A nanobody against a luciferase domain-containing protein from Actinomycetes

The site on this luciferase domain-containing protein from Actinomycetes posed a problem of mixed chemistry. One helix and the loop after it presented acidic and basic side chains close together, while a neighbouring helix offered a largely hydrophobic face. A binder had to accommodate the charges and cover the nonpolar surface beside them. All structures and binding outcomes described here came from computational prediction, and none was measured.

The target sequence was: MSKSLRDALAGLDGVVEARSAFKDETAYWVNGKEIAHFEGERAIDIRLTRAGIRDRRQELRADPRVRLRPTASDWLTVEFAAADEEFVVALVEAAAAVHRAPTGTIAEPPPTGSDLARRRRFH

The starting nanobody, numbered sequentially along its chain, was: QVQLQESGGGLVQPGGSLRLSCAASGTISIGSLRGWYRQAPGKERELVASIWGSGSTYYAESVEGRFTISRDNVKNTLYLQMNSLKPEDTAMYYCRDFLSGSWGQGTQVTVSS

Computed backbone of the complex, before any changes:
Amino acid sequence: MSKSLRDALAGLDGVVEARSAFKDETAYWVNGKEIAHFEGERAIDIRLTRAGIRDRRQELRADPRVRLRPTASDWLTVEFAAADEEFVVALVEAAAAVHRAPTGTIAEPPPTGSDLARRRRFH
Amino acid sequence: QVQLQESGGGLVQPGGSLRLSCAASGTISIGSLRGWYRQAPGKERELVASIWGSGSTYYAESVEGRFTISRDNVKNTLYLQMNSLKPEDTAMYYCRDFLSGSWGQGTQVTVSS
């Protein structure tokens, strides 16, 4: 089940699976920005951006699966069951769309090695 | 890009019913077309109902038990069945594509004797 979800996320346009800047695990990257990583088996952090969250705030607040940060953040958390996987994919796709490189340009790859160490951040 | 067109609004007496439709065109992910909003004159736009990919639904307290949201993924169409309509339901109704954030042009619902 989680393998199927991971495959769906990795298959989204412009998404690359690579090591997380926040955790000692893999994450999903678009155009050099980390946009999602799992928080254990049943939660995922998604970088929809402050603007994307604000723009969708009524729907996100109404969704019992969504946890918003107490202060403005690029990130939200989704707690999910197998039945919620389509929702997770939809939200990660929205995050990916915000971060994609313009059409006709080359997307920036995920950072590696010392570049990844220098980009470590809290969220 | 997503284009949205609402229809089915009109003038109806209190206690009556209407069925709104929102047809989506363009490239659409399944489950992206999912929310109905409304805006009455002088009021903020409010989420009325939402349906998520799992089939789970949300309804604003003011409409719960009277409105039913549904989706036809084959037709890329979102519906709002509105029963037991009240004057306070008078508003412009909009659908929204969650992923793109796109809005339709709206359809007017007027509940008046």

In the starting model, the nanobody's framework residues Tyr37, Arg45 and Leu47 lay against the target's Gln58 and Glu59. CDR2 met the target loop from Asp63 to Arg65, and CDR3 reached from Asp55 and Arg56 across to Ala90 and Ala94 on the hydrophobic helix. Each step made one mutation in the template, the best design up to that point, and was judged against it.

The first step, Leu99Trp in CDR3, was predicted to destabilize the complex severely. Leucine had packed against the target's Ala90 and Ala94 and made a backbone hydrogen bond to Arg56. With tryptophan, no reliable binding arrangement emerged. Small alanines leave some room on a helix face, but perhaps too little for a rigid double ring.

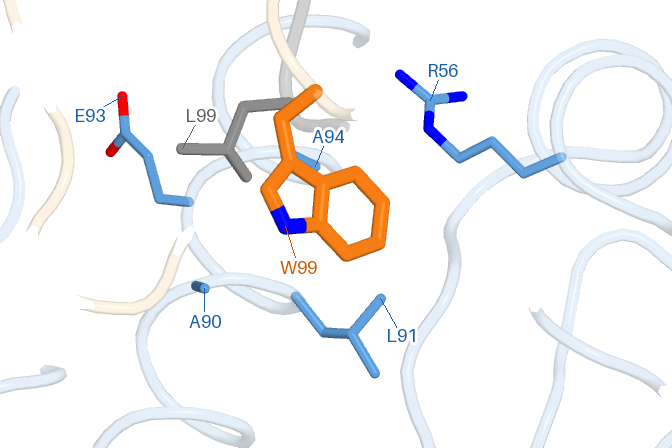
Leu99Trp near the target's Arg56, Ala90, Leu91 and Ala94, with the old side chain gray, the new one orange and target residues blue. These views use one predicted model apiece and draw its polar contacts as dashes; the description keeps to bonds found in a majority of the models.

With Trp52Ile in CDR2, the modelled interaction got stronger. Tryptophan had rested on the target's Asp63 and Arg65, whereas isoleucine contacted Asp63 and Pro64 and made a backbone hydrogen bond to Arg65. The smaller side chain probably let the two loops settle together more comfortably. This design became the template.

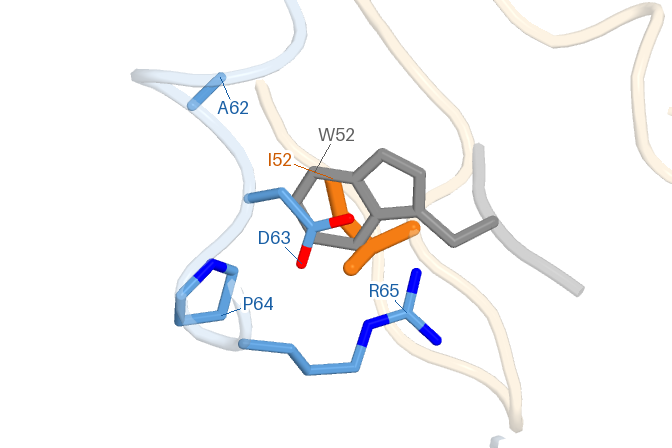
Trp52Ile beside the target's Ala62, Asp63, Pro64 and Arg65, with the old binder laid onto the new pose.

Ser100Tyr in CDR3 was expected to give a much weaker binder. The serine had only grazed the target's Arg56, and the variant could not be placed with confidence. So marginal a contact did not explain the loss, though a large ring might have disturbed the shape of CDR3.

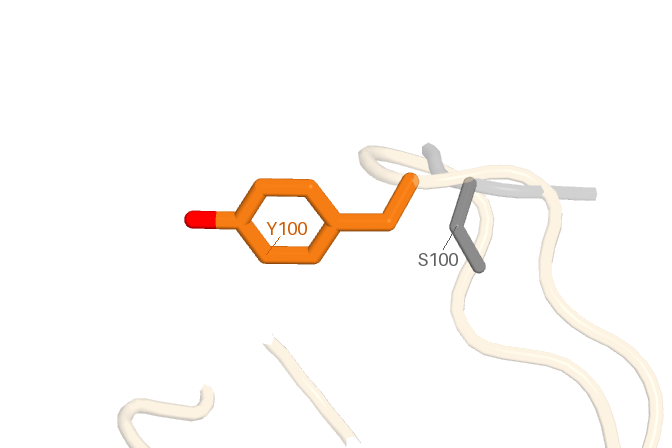
Ser100Tyr, with no target residue close enough to be drawn.

Next came Arg34Lys in CDR1, and the modelled interaction weakened sharply. In this template the arginine formed salt bridges with the target's Glu59 and Asp63 and lay against Phe87, despite the like charge of Arg65 nearby. Lysine kept the positive charge but left the pose uncertain. The reach and spread of hydrogen bond donors in arginine's flat guanidinium group presumably mattered for spanning the acids.

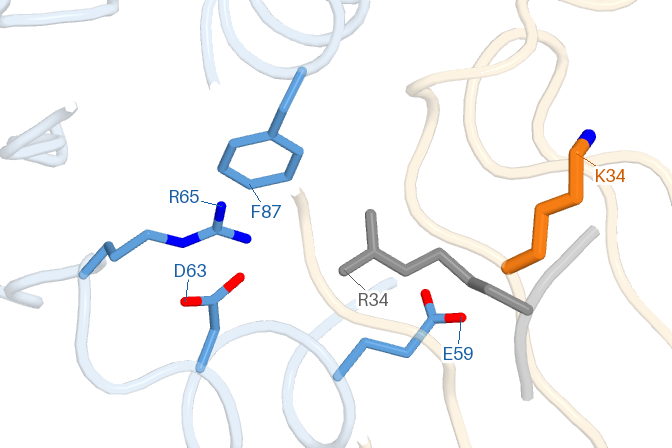
Arg34Lys among the target's Glu59, Asp63, Arg65 and Phe87.

Gly101Leu in CDR3 was predicted to stabilize the complex. Glycine had hardly reached the target's Arg56, while leucine packed against both Asp55 and Arg56. Charged residues have nonpolar carbons behind their tips, and these can support a hydrophobic neighbour. The new packing apparently outweighed the loss of a salt bridge between the binder's Arg96 and the target's Asp55. Leu101 joined Ile52 in the template.

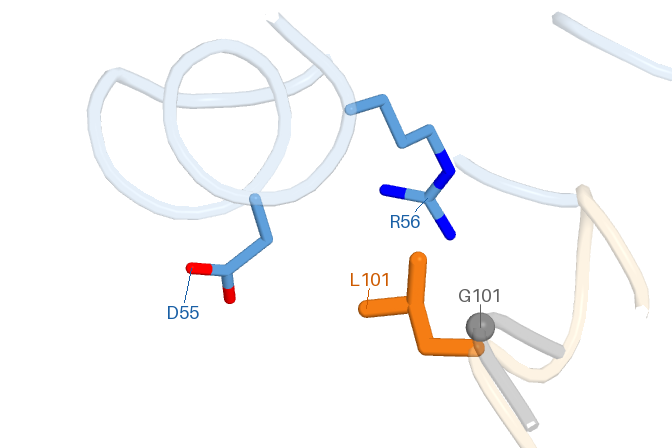
Gly101Leu next to the target's Asp55 and Arg56.

The variant with Ser54Arg in CDR2 was expected to be a far weaker binder. Serine had been in only faint contact with the target's Ala83 and Asp84. Arginine formed a salt bridge to Glu86, but the binder's Arg34 lost its bridge to Asp63. A new ion pair at the edge seemed poor compensation for disturbing a more central one.

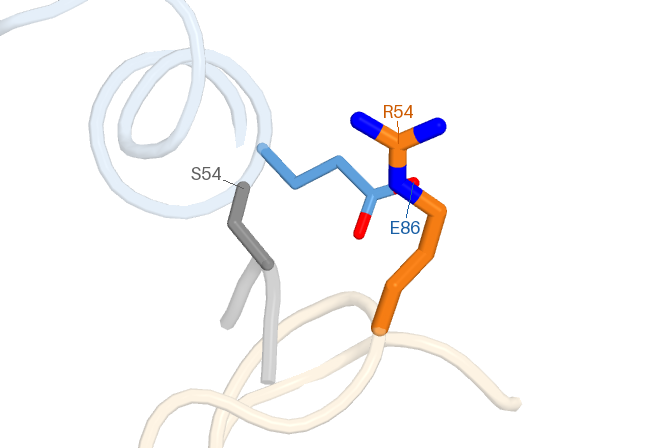
Ser54Arg and the target's Glu86, with the old binder laid onto the new pose.

Leu101Glu made the modelled interaction much weaker. Leucine's packing on the target's Asp55 and Arg56 gave way to a complex with no dependable pose. Glutamate might in principle have paired with Arg56, but it would also have brought a negative charge near Asp55 and removed a hydrophobic contact.

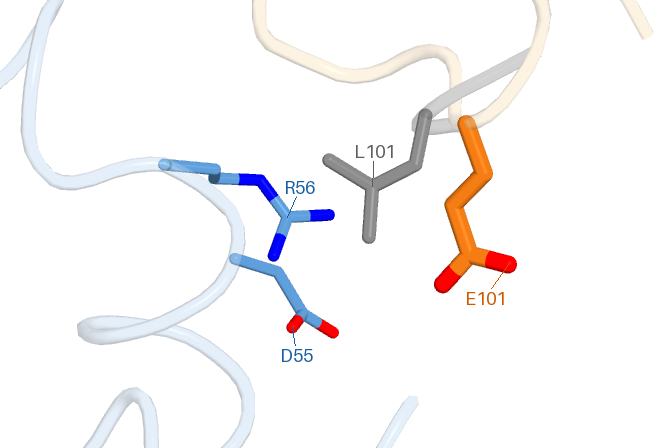
Leu101Glu beside the target's Asp55 and Arg56.

For Ser50Ala in CDR2, the prediction was a large destabilization of the complex. Serine had just brushed the target's Glu59, yet removing its hydroxyl left the binder's position unresolved. The contacts offered no clear explanation. The hydroxyl may have helped organize the binder's own surface.

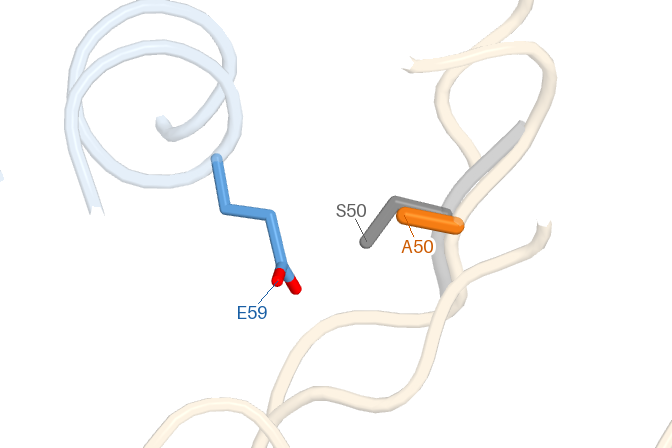
Ser50Ala near the target's Glu59, with the variant laid onto the earlier design's pose.

Phe98Tyr in CDR3 was expected to yield a much weaker binder. Phenylalanine sat among the target's Arg56, Glu59, Leu60 and Leu91, with a backbone hydrogen bond to Arg56. The tyrosine variant found no convincing fit. Its hydroxyl probably needed space and a polar partner that this partly hydrophobic recess could not supply.

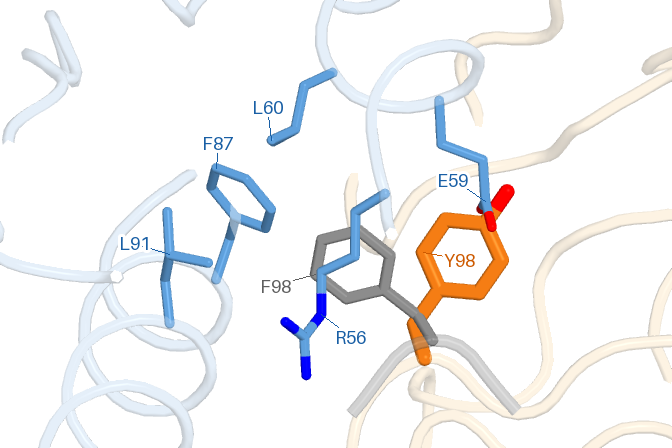
Phe98Tyr among the target's Arg56, Glu59, Leu60, Phe87 and Leu91, with the variant laid onto the earlier design's pose.

After Leu101Val, the modelled interaction became far weaker. Leucine had covered the target's Asp55 and Arg56, and with valine the binder could not be positioned reliably. Hydrophobicity alone was evidently insufficient. Valine is shorter and branches next to the backbone, so it may have both missed the contact and constrained the loop in a way that glycine and leucine had not.

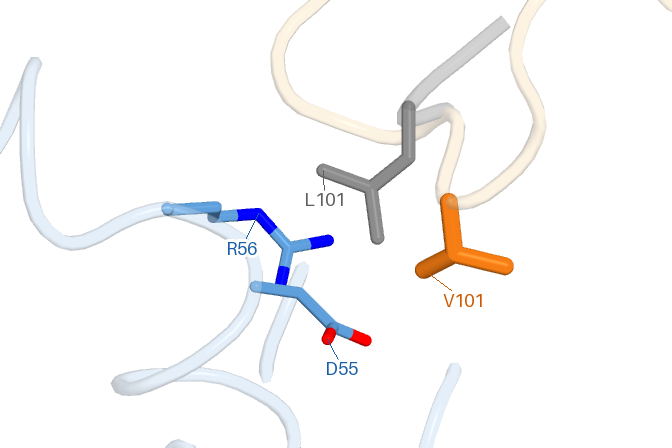
Leu101Val alongside the target's Asp55 and Arg56.

Leu101Asn was predicted to destabilize the complex, though less drastically than valine or glutamate. Asparagine still packed on the target's Arg56 but no longer on Asp55. Elsewhere, the binder's Tyr37 gained contact with Gln58 and its Arg96 with Arg56, while Leu99 exchanged Ala94 for Leu91. Asparagine branches at the same carbon as leucine, which may have preserved the pose, but its polar amide seemed a poorer packing surface.

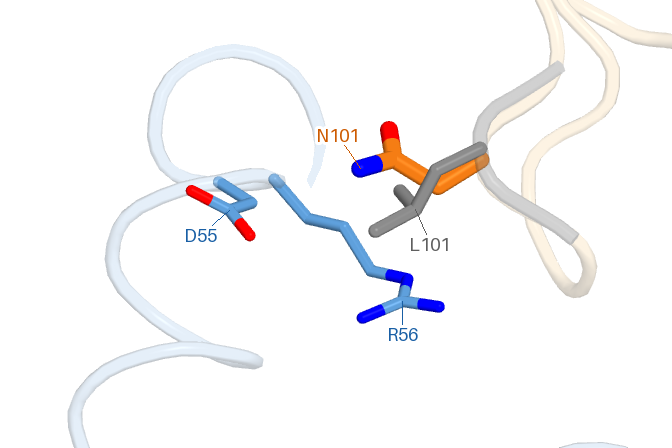
Leu101Asn near the target's Asp55 and Arg56.

Leu99Phe was expected to produce a stronger binder. Phenylalanine kept leucine's backbone hydrogen bond to the target's Arg56 and its packing on Ala90 and Ala94, and also reached Phe87 and Leu91. The neighbouring Phe98 shifted from Leu91 to Phe87. Farther away, Ile52 gave up its Asp63 contact and now packed on Arg65 instead of hydrogen bonding to it. A single ring appeared to cover the hydrophobic helix more fully than leucine, without tryptophan's bulk. Phe99 was carried into the template with Ile52 and Leu101.

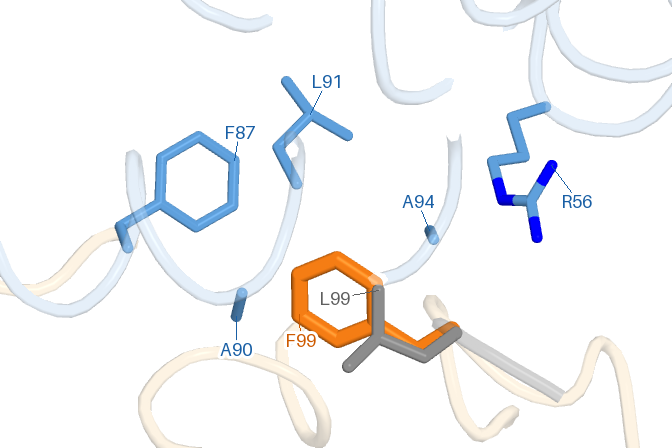
Leu99Phe with the target's Arg56, Phe87, Ala90, Leu91 and Ala94.

With Arg34Met, the modelled interaction was greatly weakened. Arginine had packed on the target's Glu59 and bridged Glu59 and Asp63, but methionine made no lasting contact, and the binder shifted. Its Leu33 now met Phe87, and its Ile52 and Ser56 met Glu86. Meanwhile its Ile30 left Glu86, and the framework lost the hydrogen bonds from Tyr37 to Glu59 and from Arg45 to Gln58. This suggested that the arginine's salt bridges helped hold the whole interface in register.

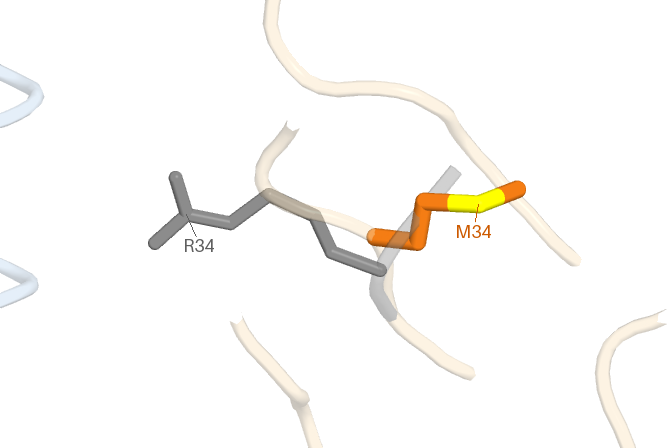
Arg34Met, with the old binder laid onto the new pose and no target residue close enough to be drawn.

Phe98Tyr, now made beside Phe99, was again predicted to destabilize the complex heavily. In this template Phe98 lay against the target's Arg56, Glu59, Leu60 and Phe87 and retained its backbone hydrogen bond. Tyrosine once more gave no trustworthy pose, so the repacking had apparently not made a place for the hydroxyl.

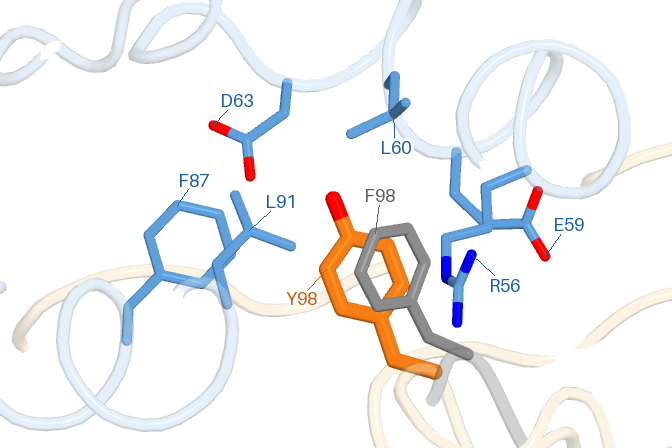
Phe98Tyr among the target's Arg56, Glu59, Leu60, Asp63, Phe87 and Leu91.

Gly31Pro in CDR1 was expected to make a far weaker binder. Glycine had no persistent contact with the target, and proline only skimmed Glu86 and Ala90. However, the binder lost the packing of Ile30 on Glu86, the salt bridge from Arg34 to Glu59 and the packing of Ile52 on Arg65. Proline restricts the backbone, and it probably forced CDR1 out of a shape that supported these contacts.

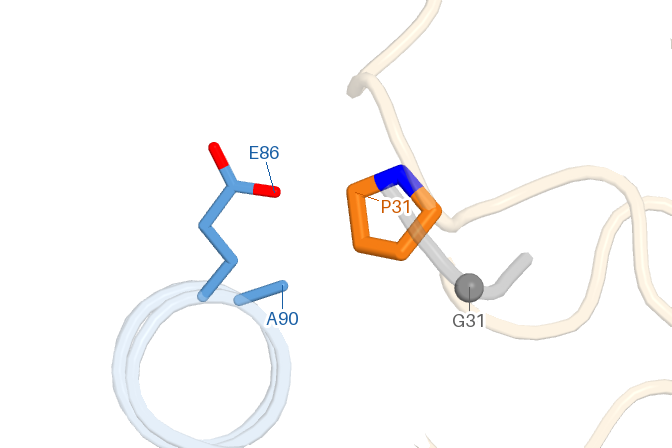
Gly31Pro near the target's Glu86 and Ala90.

Arg34Tyr left the modelled interaction much weaker. Arginine's salt bridges to the target's Glu59 and Asp63 were no longer possible, and no well-defined pose remained. Tyrosine can donate a hydrogen bond but has no positive charge. Taken with lysine and methionine, it suggested that the position needed both the charge and the geometry of arginine.

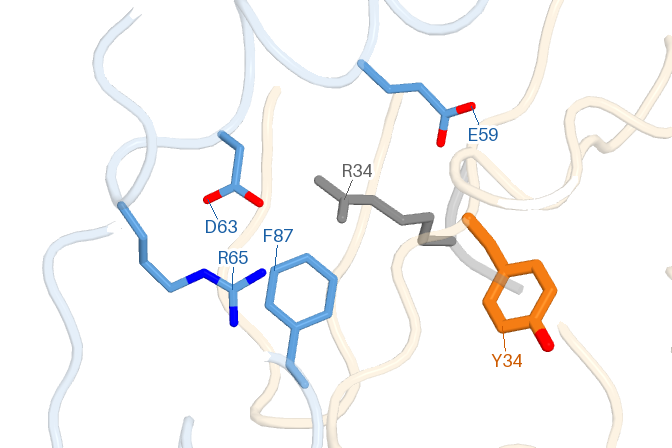
Arg34Tyr among the target's Glu59, Asp63, Arg65 and Phe87, with the variant laid onto the earlier design's pose.

The best design overall carried Trp52Ile, Gly101Leu and Leu99Phe. It was expected to be a far stronger binder than the starting nanobody, and its interface was predicted with confidence.

Its sequence was: QVQLQESGGGLVQPGGSLRLSCAASGTISIGSLRGWYRQAPGKERELVASIIGSGSTYYAESVEGRFTISRDNVKNTLYLQMNSLKPEDTAMYYCRDFFSLSWGQGTQVTVSS

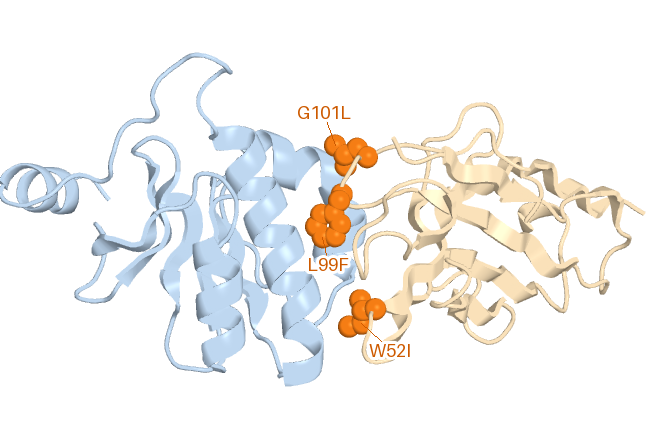
The whole final complex, with the target pale blue, the binder pale orange and the side chains that differ from the start shown as orange spheres.

For this target, the predictions favored a charged anchor beside closely fitted hydrophobic side chains. The anchor was the binder's Arg34, bridging the target's Glu59 and Asp63. In CDR3, they favored phenylalanine at 98 against Arg56, Glu59, Leu60 and Phe87, phenylalanine at 99 across Phe87, Ala90, Leu91 and Ala94, and leucine at 101 over Asp55 and Arg56. In CDR2, compact isoleucine at 52 suited Pro64 and Arg65. The binder's Ile30, Tyr37, Arg45, Leu47, Tyr58 and Arg96 completed the modelled interface, although none was tested by mutation.

The predictions disfavored lysine, methionine or tyrosine at binder position 34, a ring hydroxyl at 98, tryptophan at 99, and shorter or polar replacements for Leu101. They also argued for keeping Gly31, Ser50, Ser54 and Ser100. These small residues made little or no contact with the target, yet the one replacement tried at each was predicted to weaken binding greatly.